The target was the cyanophage baseplate Pam3 plug gp18 domain-containing protein from Vibrionaceae, possibly a single domain of it.

Target sequence: MKVKFSFNTYYSETRVSVTLDSVGYDIELIWLDVEELWIASVYQNGRAVTEGRVVVVDMDLFGNIPNVGKLTFEGEKPNRNNIGVDCFLFYYEVSNV

Starting minibinder: MKNYTIEEIESKNPDYTAYRLISDLGIMDFHVNKETGTIMSELKDFKTTPTKKENDEIGRLFDEFLEKQ

A model of the two together, with the target as the first chain:
Amino acid sequence: MKVKFSFNTYYSETRVSVTLDSVGYDIELIWLDVEELWIASVYQNGRAVTEGRVVVVDMDLFGNIPNVGKLTFEGEKPNRNNIGVDCFLFYYEVSNV
Amino acid sequence: MKNYTIEEIESKNPDYTAYRLISDLGIMDFHVNKETGTIMSELKDFKTTPTKKENDEIGRLFDEFLEKQ
């Protein structure tokens, strides 16, 4: 199963709470004005699973975690205005492998 | 978007004032840092994934609310 996320990027900091394969996560995006890039953090039960990752397309945010699906941005190079337009976060379920 | 409400809600983090915007699209919370005024949005309950345009409109509604406070 493939899940597509929406973030409200109107403000520079946004969070979404999701359930992926029956596990709850919080996914946070922060735009860094000076660096001109997004950073992503993922939390499970308030503890960081990964934190402060520069958002690049085709990188698995869960890459170092065994037995979970793939969480990756896909599309055009991320900028301040294109998350949810032509750059999207997707989750790919383990059960599809 | 003409039918919505915004109300202050309890914040578990005392450094933030939390607001809840309820609309036909769903529920979005906004957390305002009391010290810096920095705002974080949080998507709570949407039946369908909101588009960027819909998310931006909700953000504008919250800006308008804050200006009137």

All structures and binding effects described here were computed predictions, and none was measured in a laboratory.

The first mutant had lysine in place of the binder's Asp56 and leucine in place of Phe62, and its predicted affinity fell far below that of the starting design. Both original residues sat in the binder's helix, Asp56 against the target's Tyr10 and Phe62 against its Tyr11. The mutant could not be placed reliably on the target. Reversing a charge or removing a ring beside these tyrosines might each have been responsible.

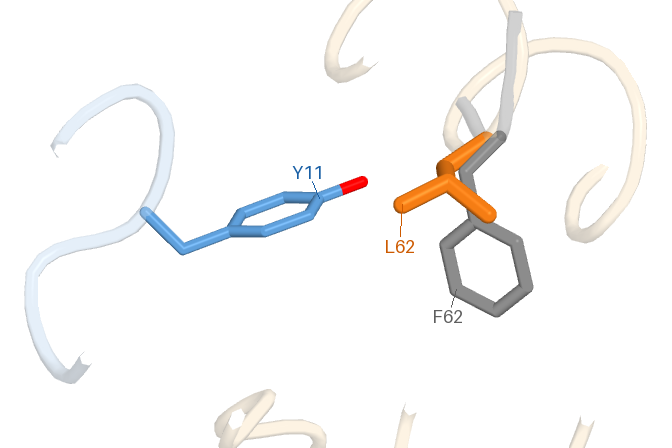
Leucine in place of Phe62 near the target's Tyr11, overlaid on the earlier pose, with the old side chain gray, the new one orange and target residues blue. Here and below, any dashes link polar atoms that lie close in one sampled model; only those that persist from model to model count as bonds in the text.

Next came histidine in place of Met40, alanine in place of Ser41 and tryptophan in place of Asp63. Modelled binding was greatly diminished. In the binder's fourth strand, Met40 had lain across the target's Glu13, Thr14 and Arg15, while Ser41 hydrogen-bonded to Thr14 and the backbone of Asn8. From the helix, Asp63 had bonded to both target tyrosines. No dependable complex emerged, perhaps because alanine lacked the hydroxyl and tryptophan the carboxylate for those bonds.

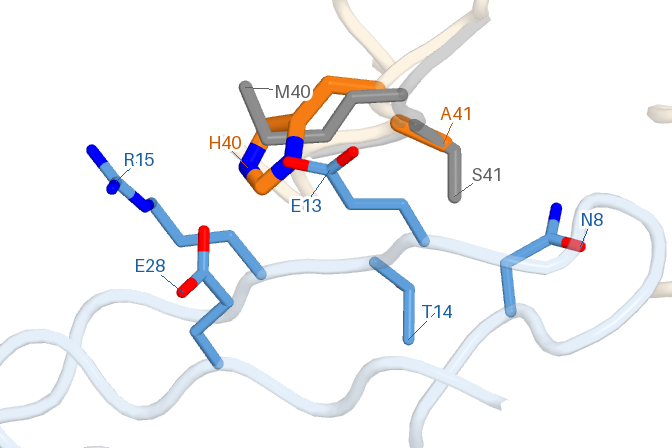
Alanine in place of Ser41 and histidine in place of Met40, overlaid on the earlier pose, with the target's Asn8, Glu13, Thr14, Arg15 and Glu28.

Within the binder's fourth strand, valine in place of Ile39 and isoleucine in place of Met40 left predicted affinity about the same. Val39 still met the target's Tyr11, and Ile40 kept Glu13 and Arg15 while losing Thr14. The binder's His31 gained a hydrogen bond to Arg15, but its Glu42 came near the target's like-charged Asp26, and the helix lost some tyrosine contact. Both positions seemed to tolerate these nonpolar substitutes, though neither swap was kept.

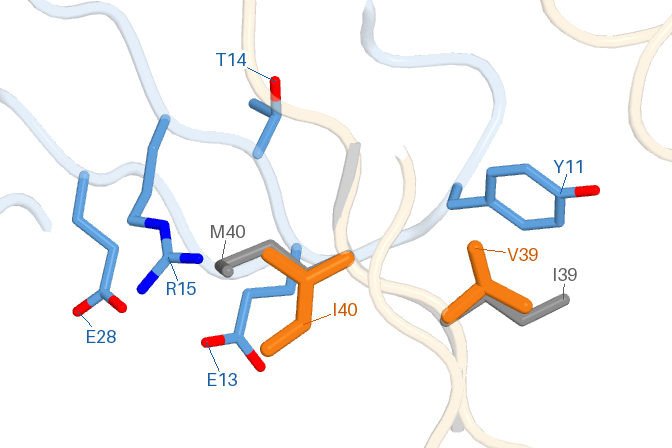
Isoleucine in place of Met40 and valine in place of Ile39, with the target's Tyr11, Glu13, Thr14, Arg15 and Glu28.

For asparagine in place of Met40 alone, the predicted outcome was a large loss of affinity. The mutant had no trustworthy binding arrangement. A short polar amide was probably a poor replacement for a nonpolar chain that could rest along the carbon stems of the target's Glu13 and Arg15.

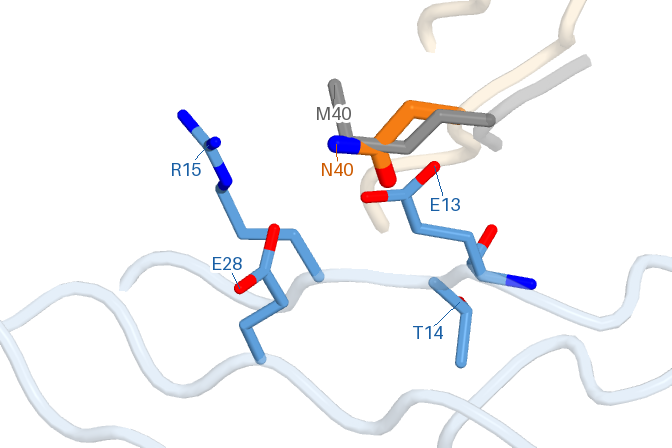
Asparagine in place of Met40, with the target's Glu13, Thr14, Arg15 and Glu28.

With leucine in place of Phe30 and aspartate in place of Glu42, computed binding fell. Leu30, in the binder's third strand, still touched the target's Tyr11, and Asp42 formed a salt bridge with Arg15, which Glu42 had simply leaned against. However, the binder's Phe62 and Asp63 stopped packing against Tyr11, and Ser41 against Asn8. The looser fit around the tyrosine may have outweighed the new charge pair.

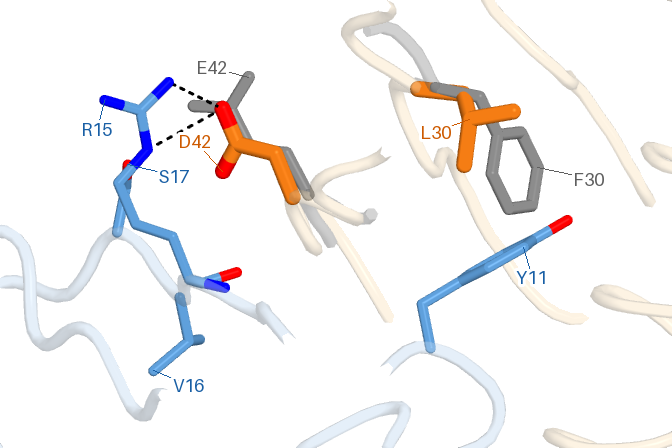
Aspartate in place of Glu42 and leucine in place of Phe30, with the target's Tyr11, Arg15, Val16 and Ser17.

With glutamate in place of Gly59, predicted affinity decreased sharply relative to the best design so far, still the starting one. This helix glycine had only grazed the target's Asn8, Tyr10 and Tyr11, yet the mutant gave no reliable complex. The absence of a side chain probably let the helix approach that target loop, leaving little room for glutamate.

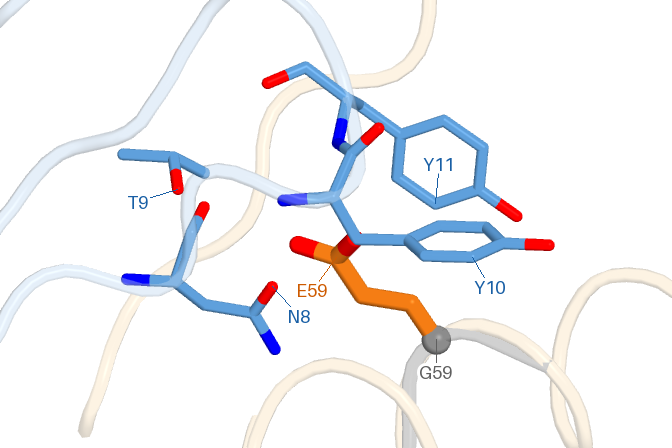
Glutamate in place of Gly59, overlaid on the earlier pose, with the target's Asn8, Thr9, Tyr10 and Tyr11.

The next mutant combined asparagine in place of Phe30, lysine in place of Ile39 and aspartate in place of Glu42. Predicted binding was much weakened. Asn30 and the backbone of the binder's Gly59 hydrogen-bonded to the target's Tyr11, Lys39 lay against it, and Asp42 again paired with Arg15. Meanwhile the binder's Leu43 lost the target's Ser6 and Phe7, and its Lys52 lost Asn81. Polar bonds were apparently no substitute for nonpolar surroundings at Tyr11, although no swap was isolated.

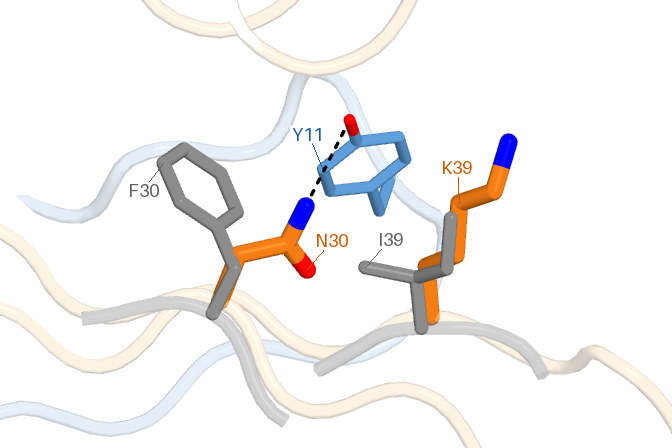
Lysine in place of Ile39 and asparagine in place of Phe30, with the target's Tyr11.

Putting tryptophan in place of Ile39 and asparagine in place of Met40 greatly decreased the binder's expected affinity. The original pair had covered the target's Tyr11 and the stretch from Glu13 to Arg15, and no convincing complex was found without them. Since Asn40 had been very damaging alone, this said little about tryptophan.

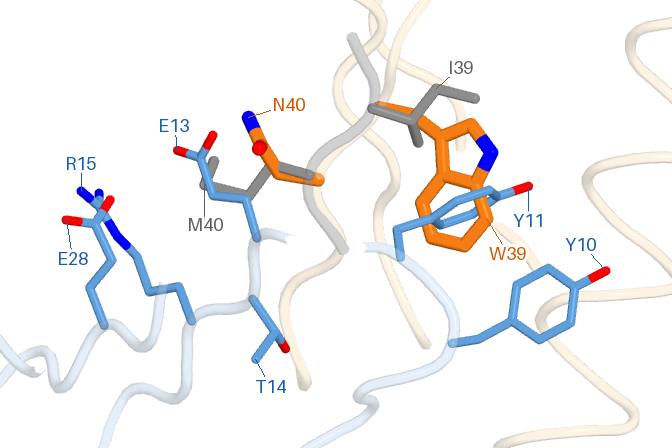
Asparagine in place of Met40 and tryptophan in place of Ile39, overlaid on the earlier pose, with the target's Tyr10, Tyr11, Glu13, Thr14, Arg15 and Glu28.

For glutamine in place of Leu43, the predicted outcome was a gain of affinity. The leucine, in the fourth strand, had rested against the target's Ser6, Phe7 and Asn8. Glutamine lay against Val16 instead and preserved the backbone pairing with Arg15, while the binder's Ser41 lost its packing with Asn8 and its backbone bond to Thr14. The unbranched side chain may have suited the target's strand edge better, but the contacts did not clearly explain the gain. This mutant became the best design so far.

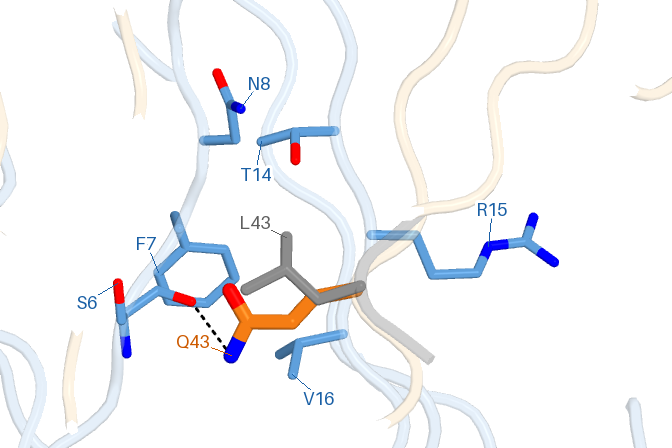
Glutamine in place of Leu43, with the target's Ser6, Phe7, Asn8, Thr14, Arg15 and Val16.

With glutamine in place of Met28 and isoleucine in place of Thr49, modelled binding rose. In the binder's third strand, Gln28 kept methionine's contact with the target's Asn8 and added a hydrogen bond, as one amide readily can with another. Ile49, in a binder loop, touched the target's Ser6 as threonine had. The new bond was a plausible contributor, but the swaps were not tested separately. Both were carried forward alongside Gln43.

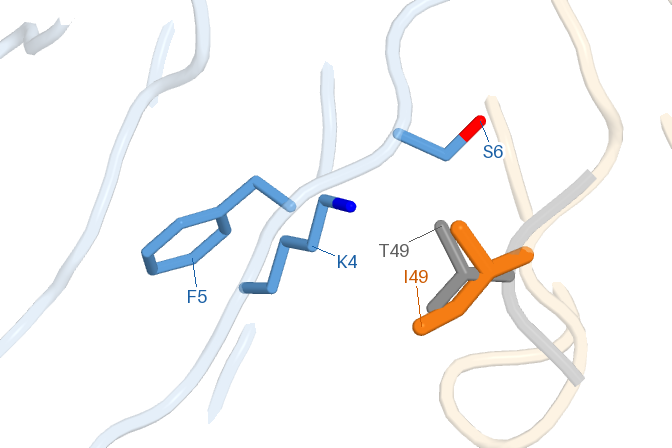
Isoleucine in place of Thr49, with the target's Lys4, Phe5 and Ser6.

With glutamine in place of Met40 and alanine in place of Asp63, predicted affinity decreased relative to the best design so far. Gln40 still touched the target's Glu13 and formed hydrogen bonds to Arg15 and Glu28. Ala63 offered only a backbone bond to Tyr11, as the binder's Gly59 now also did, whereas aspartate had both bonded to and nestled against Tyr10 and Tyr11. Either that loss or the polarity at position 40 could have accounted for the decline.

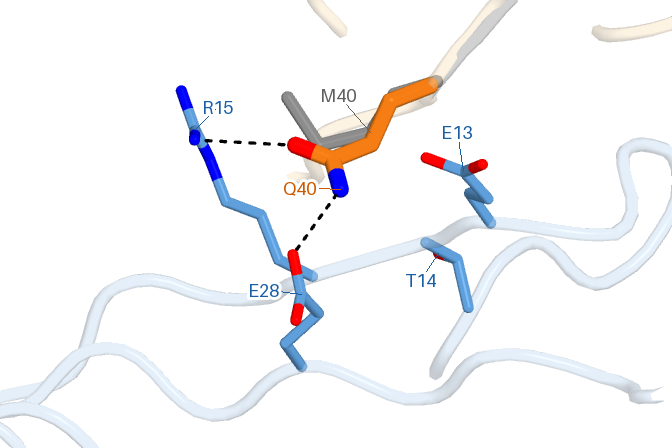
Glutamine in place of Met40, with the target's Glu13, Thr14, Arg15 and Glu28.

Leucine in place of Phe46 and methionine in place of Gly59 were examined together. Computed binding was severely diminished. Phe46 had reached from a binder loop to the target's Val18, and Gly59 had skimmed the loop carrying the tyrosines. The mutant settled into no credible arrangement. Crowding at position 59 would have fitted the earlier glutamate result, though losing the aromatic ring may also have mattered.

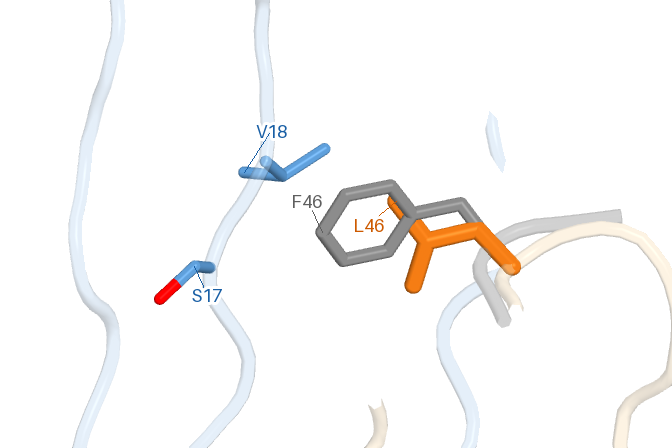
Leucine in place of Phe46, overlaid on the earlier pose, with the target's Ser17 and Val18.

Within the binder, arginine in place of Thr38, leucine in place of Met40 and tryptophan in place of Phe46 increased predicted affinity. Arg38, in the fourth strand, brushed the target's Ser12 and Glu13, where threonine had made no consistent contact. Leu40 retained the nonpolar contact with Glu13 and Arg15. The larger ring of Trp46 reached the target's Val3 as well as Val18. Broader hydrophobic coverage and a positive charge near Glu13 could both have helped, and all three swaps entered the best design so far.

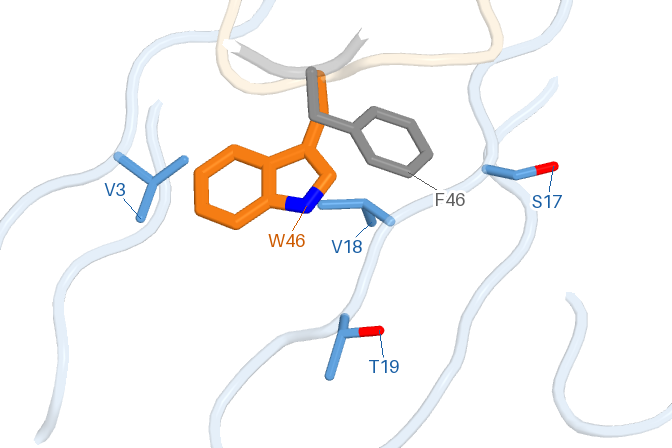
Tryptophan in place of Phe46, with the target's Val3, Ser17, Val18 and Thr19.

For phenylalanine in place of Gln43, alanine in place of Ile49 and arginine in place of Lys52, the predicted outcome was a large loss of affinity. Gln43 had by now paired backbones with the target's Arg15 and Ser17 and touched Val16, but Phe43 kept only the Arg15 pairing. Ala49, like isoleucine, made little contact. In the helix, Arg52 stayed against the target's Asn81 and Val85, exchanged lysine's bond to Thr9 for one to the Asn81 backbone, and approached the target's Arg80. Shorter strand pairing and charge repulsion may have outweighed new contacts made by the binder's Trp46 and Gly59.

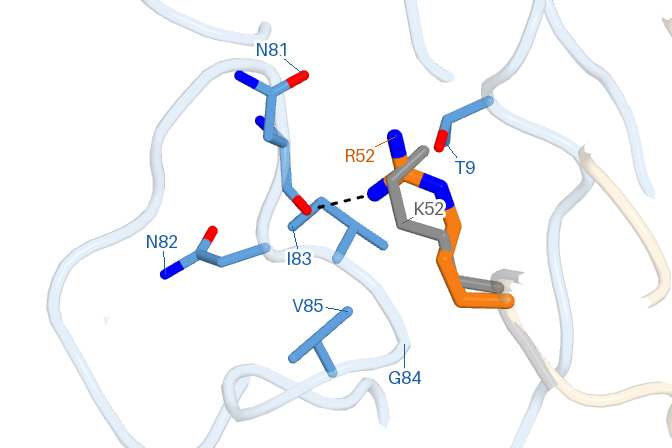
Arginine in place of Lys52, with the target's Thr9, Asn81, Asn82, Ile83, Gly84 and Val85.

With arginine in place of Ile39 and histidine in place of Ser41, expected binding fell steeply. Arg39 still lay against the target's Tyr11. His41 kept the backbone pairing with Glu13 and Arg15 and a bond to Thr14, but pressed against Asn8 without serine's bond to its backbone. The binder's Gln28 also lost its packing with Asn8, and Leu40 with Arg15. The ring may have been too bulky for serine's niche, or the charge unwelcome beside Tyr11.

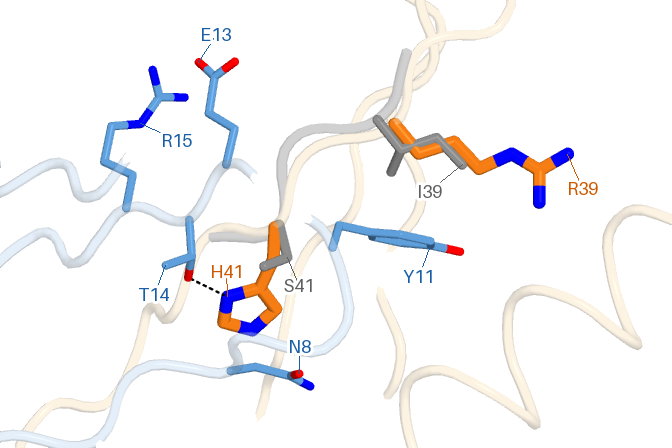
Histidine in place of Ser41 and arginine in place of Ile39, with the target's Asn8, Tyr11, Glu13, Thr14 and Arg15.

With phenylalanine in place of Arg38, predicted affinity decreased against the best design so far. The ring lay against the target's Glu13, which arginine had only brushed, and the binder's Leu40, Ser41 and Trp46 picked up contacts with Thr14, Tyr11 and Val16, respectively. However, Gln28 lost its packing with the target's Asn8, Trp46 with Val3, and Phe62 with Tyr11. Those shifts, or the removal of a positive charge near Glu13, may have caused the decline.

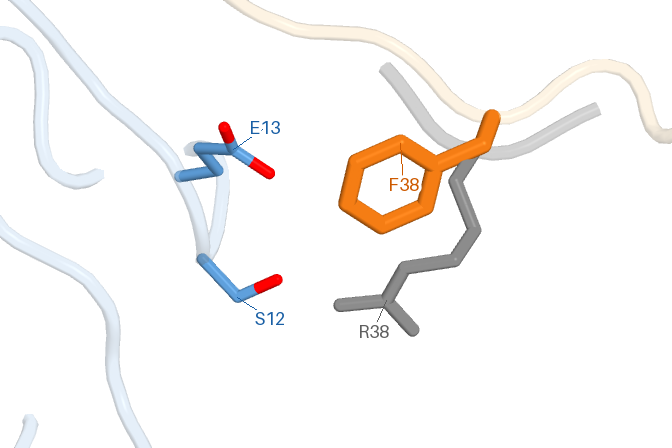
Phenylalanine in place of Arg38, with the target's Ser12 and Glu13.

The best design overall carried Gln28, Arg38, Leu40, Gln43, Trp46 and Ile49. It was predicted to bind far better than the starting design, with a confidently modelled interface.

Final sequence: MKNYTIEEIESKNPDYTAYRLISDLGIQDFHVNKETGRILSEQKDWKTIPTKKENDEIGRLFDEFLEKQ

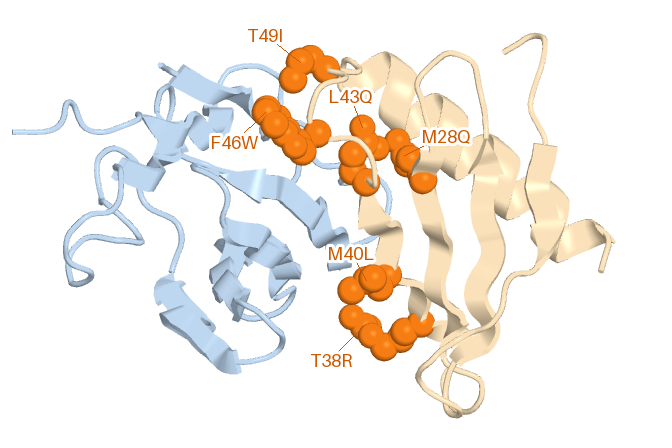
The whole final complex, with the target pale blue, the binder pale orange and side chains that differ from the start as orange spheres.

For this target, the predictions favored a binder strand whose backbone paired with the target's Glu13, Arg15 and Ser17. Along that strand, they favored a nonpolar residue such as leucine at binder position 40, a small hydroxyl at 41 and glutamine at 43, with arginine preferred over phenylalanine at 38. The best design also had an amide at 28 facing the target's Asn8 and a large aromatic ring at 46 covering its Val3 and Val18, though neither was tested alone.

The target's Tyr10 and Tyr11 formed the other main anchor. The favored designs surrounded Tyr11 with the binder's Phe30, Ile39 and Phe62, rested Asp56 and Arg60 against Tyr10, bonded to both through Asp63, and kept glycine at 59. Nearby, the binder's Asn55 bonded to the target's Ser6, Phe7 and Asn8, and its Lys52 to Thr9. The clearest things to avoid, by these predictions, were asparagine at 40 and a long side chain at 59. Polar or charged residues at 30 and 39, replacements for Ser41 or Asp63, and arginine at 52 were also disfavored, but only in combination with other swaps.